# A helical minibinder against the UPF0102 protein XD89_0222

The starting design is an 89-residue minibinder that lays its first helix against XD89_0222, a UPF0102 protein from Chloroflexota. All structures and binding outcomes described here are computational estimates, and none has been measured.

Target sequence: MAHGYRKTLGDWGEQAASTYLEKLGYEIIARNFHTRHGELDLIAMKDKCLCFIEVKTRSNHAYGLGEEAITAKKLQAMLASIAVYLESLGNEAPIEWQIDAVIVEGYKGDPAPMILHFENIGEDAL

Starting binder sequence: MSEEEAEERREEAMERLLRALRRAAEAIAKSRAKRIGIALSDERYELEVAEMAREALERLMETLPPRMQRAAEEMLEEVEEEVEEERRR

Predicted structure:
Amino acid sequence: MAHGYRKTLGDWGEQAASTYLEKLGYEIIARNFHTRHGELDLIAMKDKCLCFIEVKTRSNHAYGLGEEAITAKKLQAMLASIAVYLESLGNEAPIEWQIDAVIVEGYKGDPAPMILHFENIGEDAL
Amino acid sequence: MSEEEAEERREEAMERLLRALRRAAEAIAKSRAKRIGIALSDERYELEVAEMAREALERLMETLPPRMQRAAEEMLEEVEEEVEEERRR
């Protein structure tokens, strides 16, 4: 019974990222949106912009590696999934969208993890 | 904002998404060329990368939502022309 509420390190990281974003005024619209192309970790809205957020969780402290780029293959899968998501919104799809990365560094259950937020990285990842 | 302006903005957002997909395919092709040992100094490097990118795009475009199909086909035609131009060099 009690065992079912414990989360993996990745689940903890995604929850930490969500809390961080909510404190900054983002509205979390969806989590773990699945398509045939892959999974979108978080979908959030702020200032009329849809933000598709890749969350990476690390349990060790490594300076200079936190903004590690989304690989071209991962980016392509994300873009295809974004197309699926935008189609599902029909004619009311938001006009603006971007891809962000959120790096969560800490241990599972860490009350004060380090969070690095890189906005609009799709164009720079290539 | 008028309905016409909103539609134009949506079209721009879709075109931006397609351009990003094309650039991702090109990056994937370059990474593959490196893995299989096609040297940058090889005089055929540009053609090999262009052909690999075109193949990746063609397969991906078949899976895109219906509303994007016409724009995706137009973009693929542009890519095909660039491959043919490279072949003539």
């Amino acid at each position: 019974m009690a065992h079912g509420y414990r989360k993996t390190l990745g689940d903890w990281g995604e929850q930490a990222a969500s809390t961080y974003l909510e404190k900054l005024g983002y509205e979390i619209i969806a989590r773990n949106f699945h398509t045939r192309h892959g999974e979108l970790d978080l979908i959030a809205m702020k200032d009329k912009c849809l933000c598709f957020i890749e969350v990476k969780t690390r349990s060790n402290h490594a300076y200079g590696l936190g903004e590690e780029a989304i690989t071209a293959k991962k980016l392509q899968a994300m873009l295809a999934s974004i197309a699926v998501y935008l189609e599902s919104l029909g004619n009311e799809a938001p006009i603006e969208w971007q891809i962000d990365a959120v790096i969560v560094e800490g241990y599972k259950g860490d009350p004060a993890p380090m969070i690095l937020h890189f906005e609009n990285i799709g164009e720079d990842a290539l | 904002m008028s309905e016409e302006e909103a539609e134009e903005r949506r079209e721009e957002a879709m075109e931006r998404l397609l351009r990003a997909l094309r650039r991702a395919a090109e990056a994937i092709a370059k990474s593959r060329a490196k893995r299989i040992g096609i040297a940058l100094s090889d005089e055929r490097y540009e053609l090999e990368v262009a052909e690999m990118a075109r193949e990746a795009l063609e397969r991906l475009m078949e899976t895109l939502p219906p509303r994007m199909q016409r724009a995706a086909e137009e973009m693929l035609e542009e890519v095909e022309e660039e491959v043919e131009e490279e072949r003539r060099r």

Binder A13 and R16 hydrogen-bond to W97 on a target strand, while binder M1, R9 and R10 meet the preceding target loop at I95 and N91. Farther along, binder L17, A20, L21, A24 and I28 follow the target helix from A83 back to A72. Binder L60, P65, R67 and M68 also rest on that helix, and binder T63 reaches H37 in a target loop. This design is the first incumbent, the best so far, from which each candidate is made.

## R16Y+L17F+R23V

R16Y+L17F+R23V is predicted to render the binder far less potent. In the incumbent, R16 lies against target W97 and hydrogen-bonds to its backbone, L17 nestles among target I82, A83 and W97, and R23 grazes target E123 and L126. The candidate has no reliable pose. Two rigid rings may fit poorly beside the tryptophan, but the substitutions cannot be judged separately.

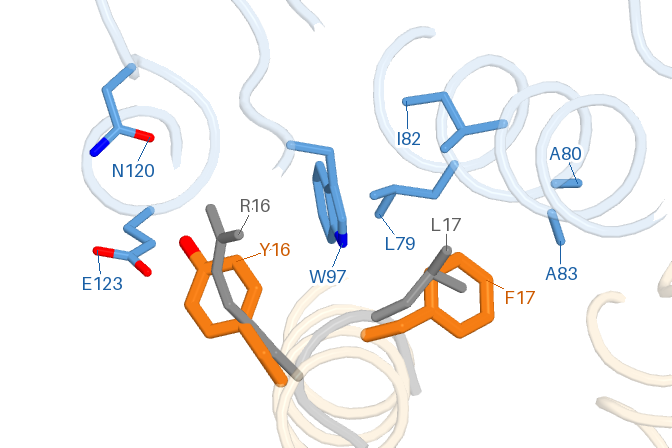
R16Y+L17F is laid onto the incumbent's pose, with old side chains gray, new ones orange and target residues, including I82, A83 and W97, blue. Dashes in these pictures mark polar contacts in a single prediction; the text counts only contacts that most of the models share.

## M1N+R16E+T63D

With M1N+R16E+T63D, modelled binding is far looser than the incumbent's, and no dependable complex emerges. The replaced residues touch target I95, W97 and H37, respectively. R16E is a plausible cause: a glutamate side chain cannot donate a hydrogen bond as arginine does, and it brings negative charge near target E123.

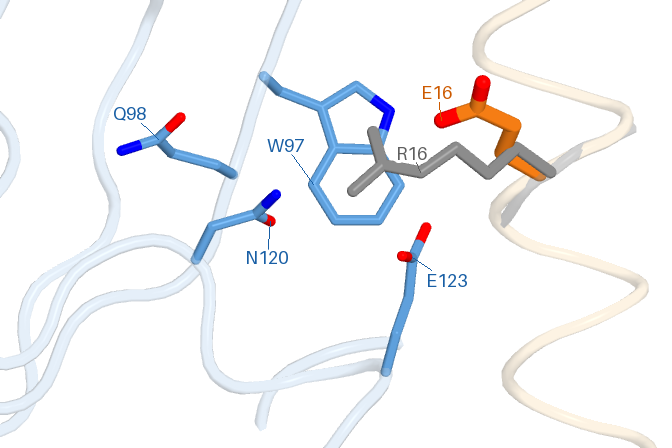
R16E is superimposed on the incumbent's pose beside target W97, N120 and E123.

## R16I+E62R+L64I

Built from the incumbent, R16I+E62R+L64I is predicted to be much the weaker binder, with uncertain placement. Binder E62 has no steady target contact, and L64, in a binder loop, only brushes target A83. Suspicion therefore falls on position 16, where isoleucine lacks arginine's reach and polar tip, although effects on the binder's own fold remain possible.

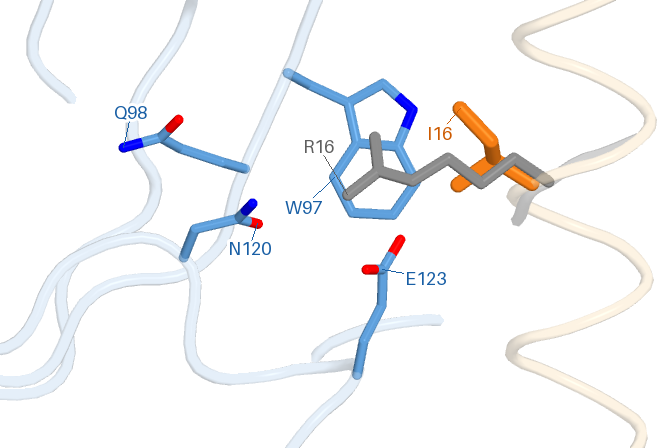
R16I is overlaid on the incumbent's pose near target W97, Q98 and E123.

## R16I+L17I+I28V

Set against the incumbent, R16I+L17I+I28V shows far inferior computed binding and no settled pose. Two substitutions look mild: L17I shifts a branch beside target I82, A83 and W97, and I28V shortens a side chain resting on target A72, K73 and Q76. The recurrence of R16I again suggests that the contact with target W97 matters.

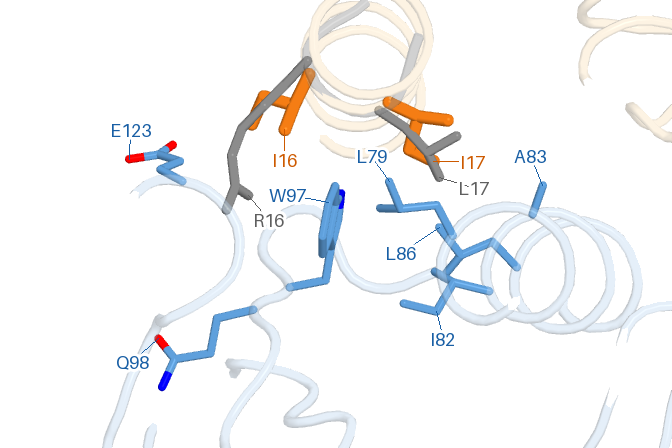
R16I+L17I is placed on the incumbent's pose among target I82, A83 and W97.

## M1Y+L60E

M1Y+L60E is judged about equivalent to the incumbent in predicted binding, and is not carried forward. Binder M1 rests on target I95, whereas Y1 scarcely reaches it. On the binder's second helix, E60 keeps the contact that leucine makes with target Q76. Glutamine is a polar partner, which may explain why a charge is tolerated here.

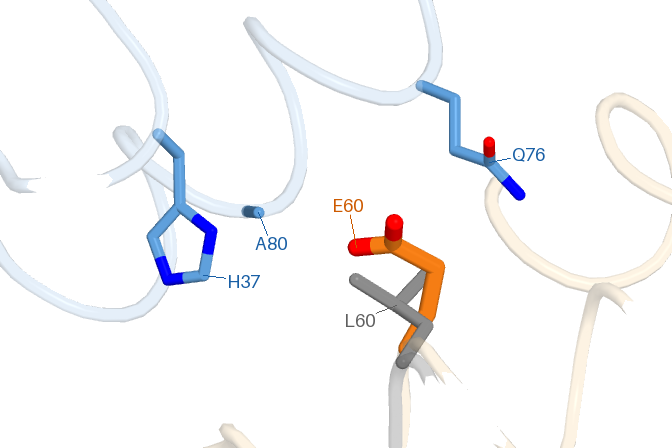
L60E is shown with target H37, Q76 and A80.

## A24V+T63M+M68F

A24V+T63M+M68F renders the binder more potent in the prediction, and the candidate becomes the incumbent. Where alanine meets only target Q76, V24 also reaches target L75 and L126. M63 stays against target H37, adding a backbone hydrogen bond to it and a contact with target A80. F68 sits on target A83, as methionine does.

Elsewhere, binder R16 gains a hydrogen bond to target N120, and binder R67 gains one to the backbone of target G90. Binder R9 trades target I95 for P94, and binder I28 loses target A72 and K73. Fuller nonpolar packing probably helps, though no single substitution can take the credit.

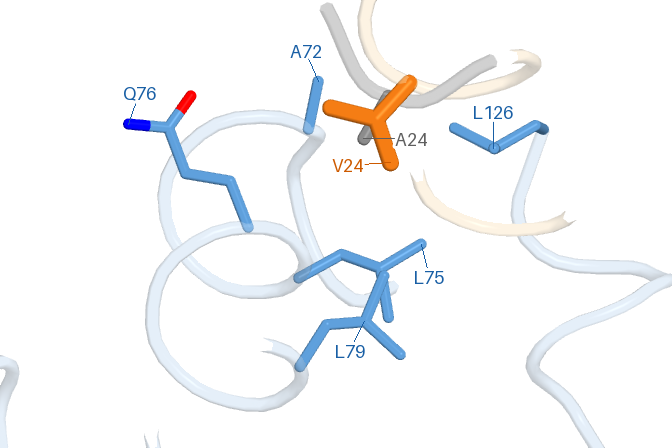
A24V is shown with target L75, Q76, L79 and L126.

## L17E+L21K+L64D

L17E+L21K+L64D is expected to bind far more loosely than the incumbent, and its position on the target is unresolved. Binder L17 contacts target I82, A83 and W97, L21 covers target L79, and L64 skims target A83. Charges replacing these leucines would have to shed water against a largely nonpolar surface, a likely source of the loss.

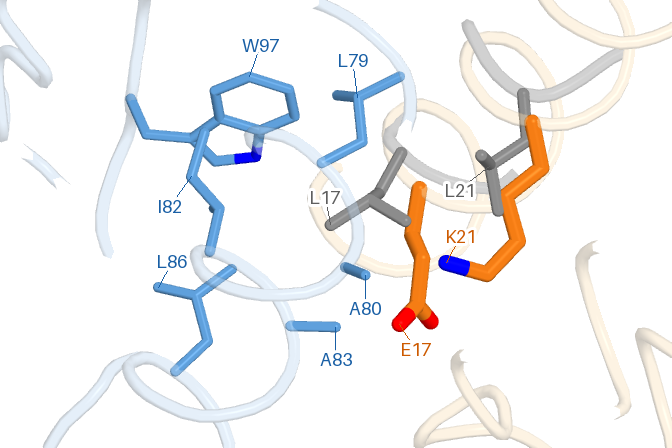
L17E+L21K is laid onto the incumbent's pose facing target L79, I82, A83 and W97.

## R10T+L17K

R10T+L17K is computed to be by far the weaker binder, with no trustworthy pose. Threonine is probably too short to reproduce the hydrogen bond from binder R10 to the backbone of target N91, or its packing against target N91 and P94. L17K again directs a charge toward target I82, A83 and W97. Either could account for the result.

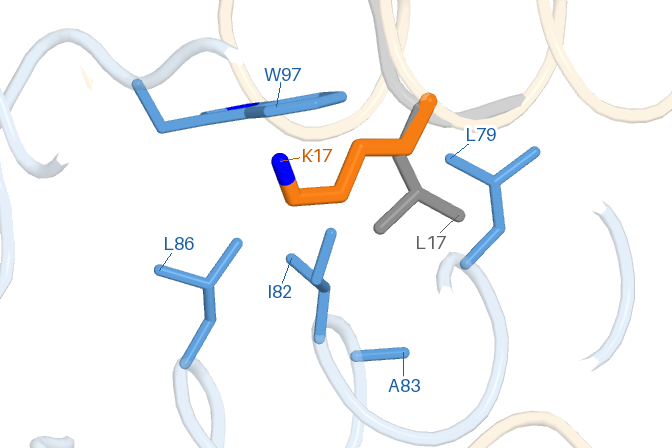
L17K is superimposed on the incumbent's pose near target I82, L86 and W97.

## E12R+R16K+E62A

Compared with the incumbent, E12R+R16K+E62A has superior predicted binding, and all three substitutions are carried forward. K16 preserves arginine's packing against target W97 and the hydrogen bond to its backbone, though not the bond to target N120. Lysine thus appears to supply what is needed: a flexible stalk with a positive, hydrogen-donating tip.

Binder position 12, previously without a steady partner, now grazes target I95, and binder L17 adds a contact with target L79. Position 62 remains out of steady contact. These modest shifts do not clearly explain the gain.

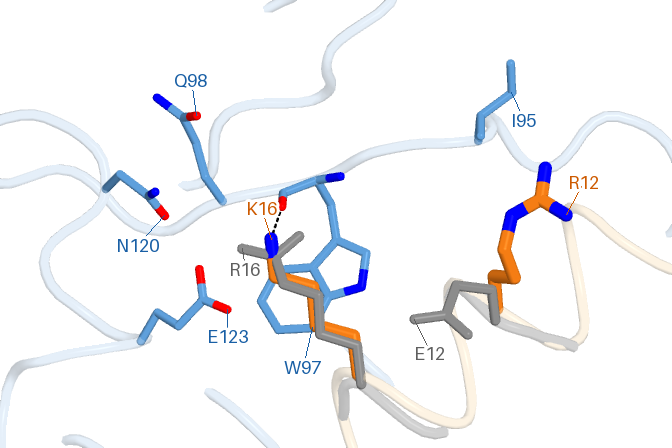
E12R+R16K is shown with target I95, W97, N120 and E123.

## K16V+V24H

K16V+V24H is predicted to leave the binder far less potent, and no clear binding mode is found. Valine's short hydrocarbon side chain cannot reach out and bond to the backbone of target W97. Histidine, meanwhile, puts a larger polar ring where V24 meets target L75 and L126. Both sites may suffer.

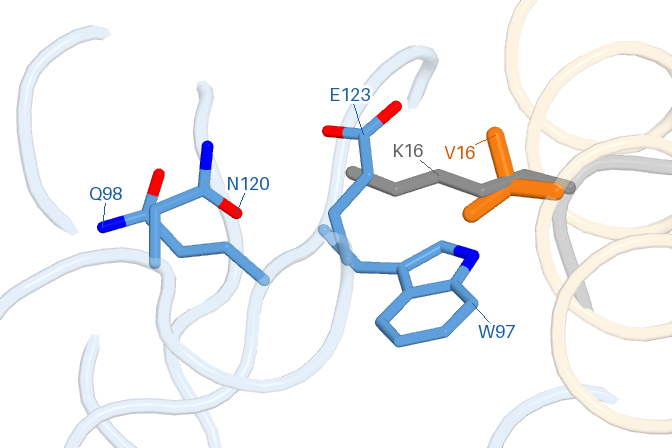
K16V is overlaid on the incumbent's pose beside target W97, N120 and E123.

## K16E+R23K

For K16E+R23K, the prediction is much looser binding and an unreliable pose. K16E reverses the charge beside target W97, probably disfavoring an approach to backbone oxygens and nearby acids. R23K conserves charge but need not be harmless, since the incumbent's R23 lies against target E123 and hydrogen-bonds to its backbone.

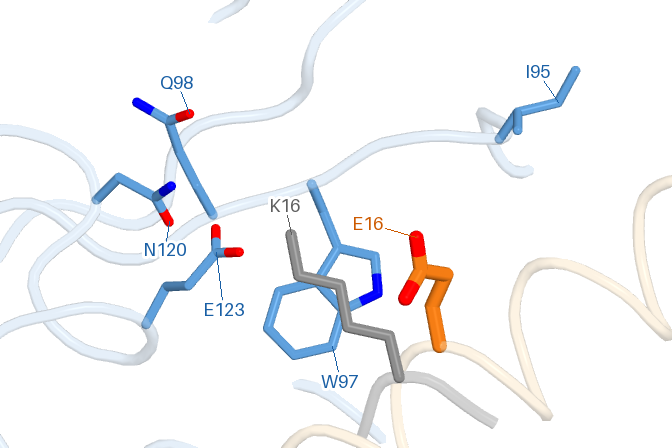
K16E is shown with target I95, W97 and E123.

## K16Y+L17I+R23N

Derived from the incumbent, K16Y+L17I+R23N is modelled as a much weaker binder that cannot be placed with confidence. It alters K16 at target W97, L17 at target L79, I82, A83 and W97, and R23 at target E123. Tyrosine can donate a hydrogen bond, so its second poor showing hints that position 16 also needs charge or flexibility.

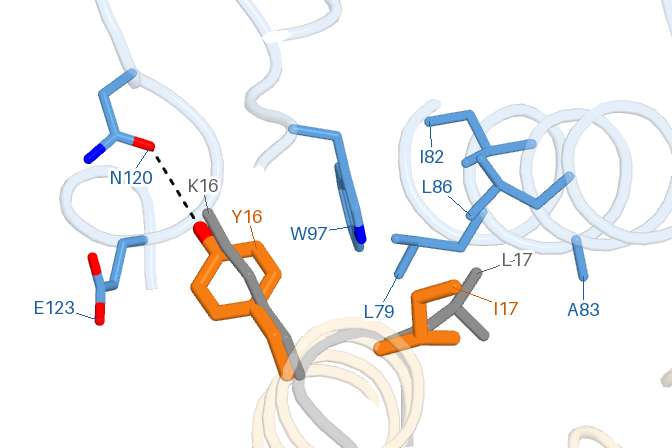
K16Y+L17I is shown with target L79, I82, A83 and W97.

## K16I+V24A

Against the incumbent, the computed binding of K16I+V24A is far inferior, and its pose is in doubt. V24A trims the side chain touching target L75 and L126. Yet the starting design docks with alanine there, so losing lysine's hold on target W97 seems the likelier cause.

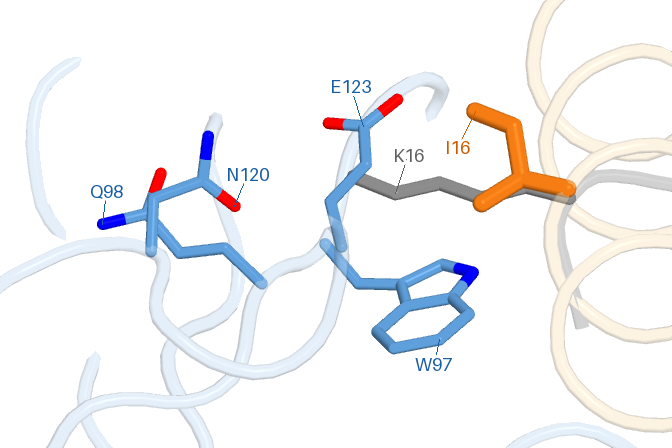
K16I is placed on the incumbent's pose near target W97, Q98 and E123.

## R9F+K16L

R9F+K16L is judged far worse than the incumbent in predicted binding, and yields no convincing complex. It replaces basic residues lying against target I95 and W97 with hydrophobic ones. Leucine suits a helix and could pack against tryptophan, which suggests that those qualities are not enough at position 16, although R9F may share the blame.

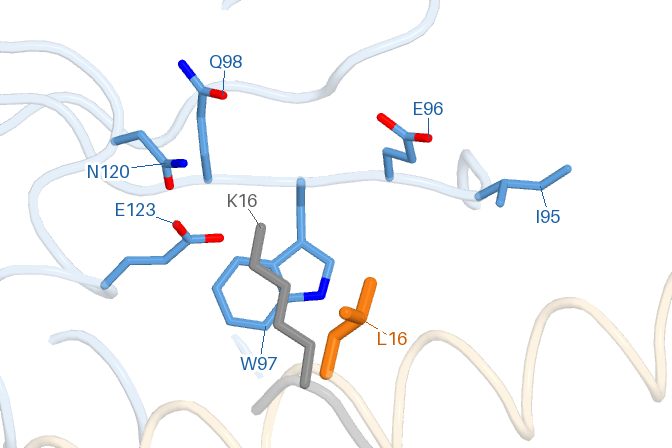
K16L is shown with target E96, W97 and E123.

## L21R+R23K+P66S

L21R+R23K+P66S is expected to make the binder far less potent, with no well-defined pose. L21R substitutes a charged group for the leucine covering target L79, and R23K may disturb the bond to the backbone of target E123. Binder P66 only skims target E87, but its rigid ring may help organize the start of the third helix. The large loss despite an intact K16 suggests that the lysine alone cannot hold the interface.

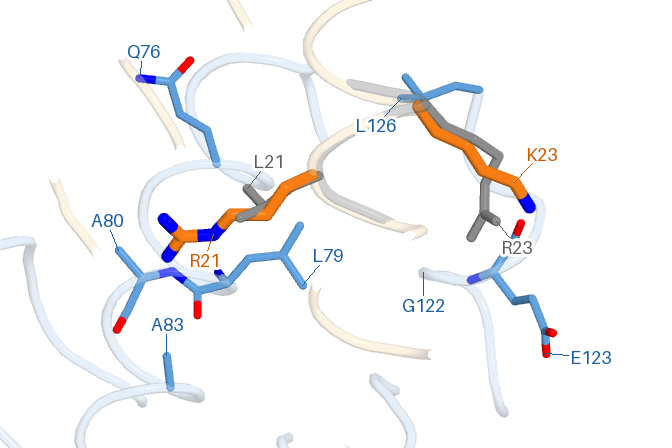
L21R+R23K is laid onto the incumbent's pose beside target L79, E123 and L126.

## R12Y+L17T

R12Y+L17T is predicted to bind more tightly than the incumbent, and replaces it. Whereas R12 merely grazes target I95, Y12 lies against target I95 and E96 and hydrogen-bonds to the latter, as befits a broad ring with a hydroxyl tip. T17 retains only light contact with target L79, I82, A83, L86 and W97, so leucine's close packing appears dispensable in this setting.

Binder A6 now meets target N91, R9 meets target A93, and R10 forms a salt bridge with target E87. Binder R23 loses its bond to target E123, and binder R67 leaves target G90. The gain may come from the tyrosine, from a resettling allowed by the smaller threonine, or from both.

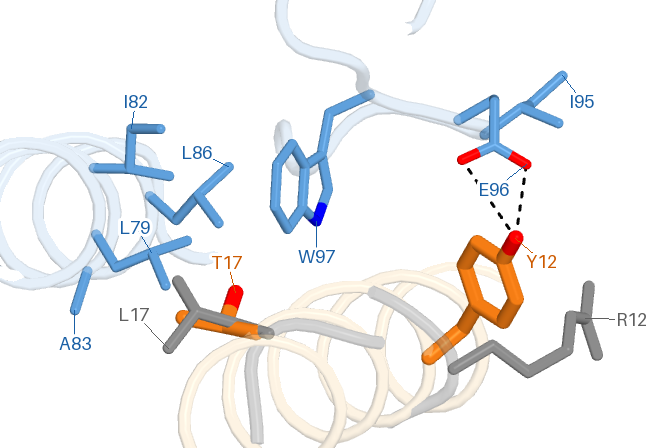
R12Y+L17T is shown with target I82, A83, I95, E96 and W97.

## E12Y+R16K+L17T+A24V+E62A+T63M+M68F

The best design overall carries these seven substitutions relative to the start. Its predicted binding is far better than the starting design's, and its interface is modelled with confidence.

Final binder sequence: MSEEEAEERREYAMEKTLRALRRVAEAIAKSRAKRIGIALSDERYELEVAEMAREALERLMAMLPPRFQRAAEEMLEEVEEEVEEERRR

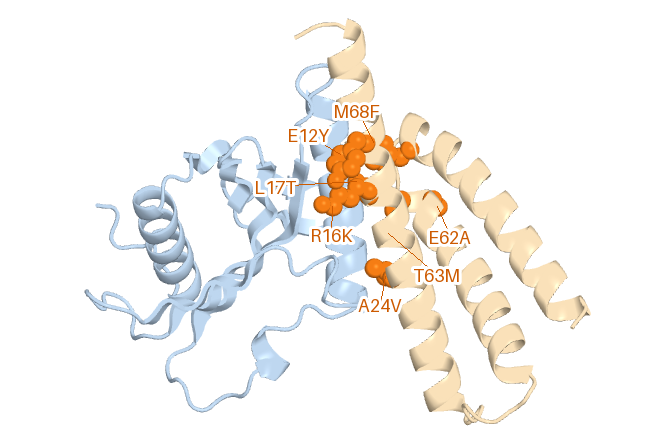
The final complex shows the target in pale blue and the binder in pale orange, with side chains that differ from the start as orange spheres.

## What the target wants from a binder

The predictions most consistently favor lysine or arginine at binder position 16. In the final design, K16 packs against target W97, bonds to its backbone and forms salt bridges with target E96 and E123. Every candidate with an acidic, aromatic or branched hydrophobic residue there fares far worse, though always alongside other substitutions. Nearby, the favored design has tyrosine at binder position 12 against target I95 and E96, and arginines at 10 and 67 paired with target E87.

Toward the target helix, the predictions favor nonpolar binder residues: leucine at 21 over target L79 and, as a group, valine at 24, methionine at 63 and phenylalanine at 68. Position 17 accepts leucine or, together with Y12, the smaller neutral threonine, while positions 1 and 60 appear tolerant. The predictions argue against removing the positive side chain at 16, and against placing charges at 17 or 21, which face the target's hydrophobic patch.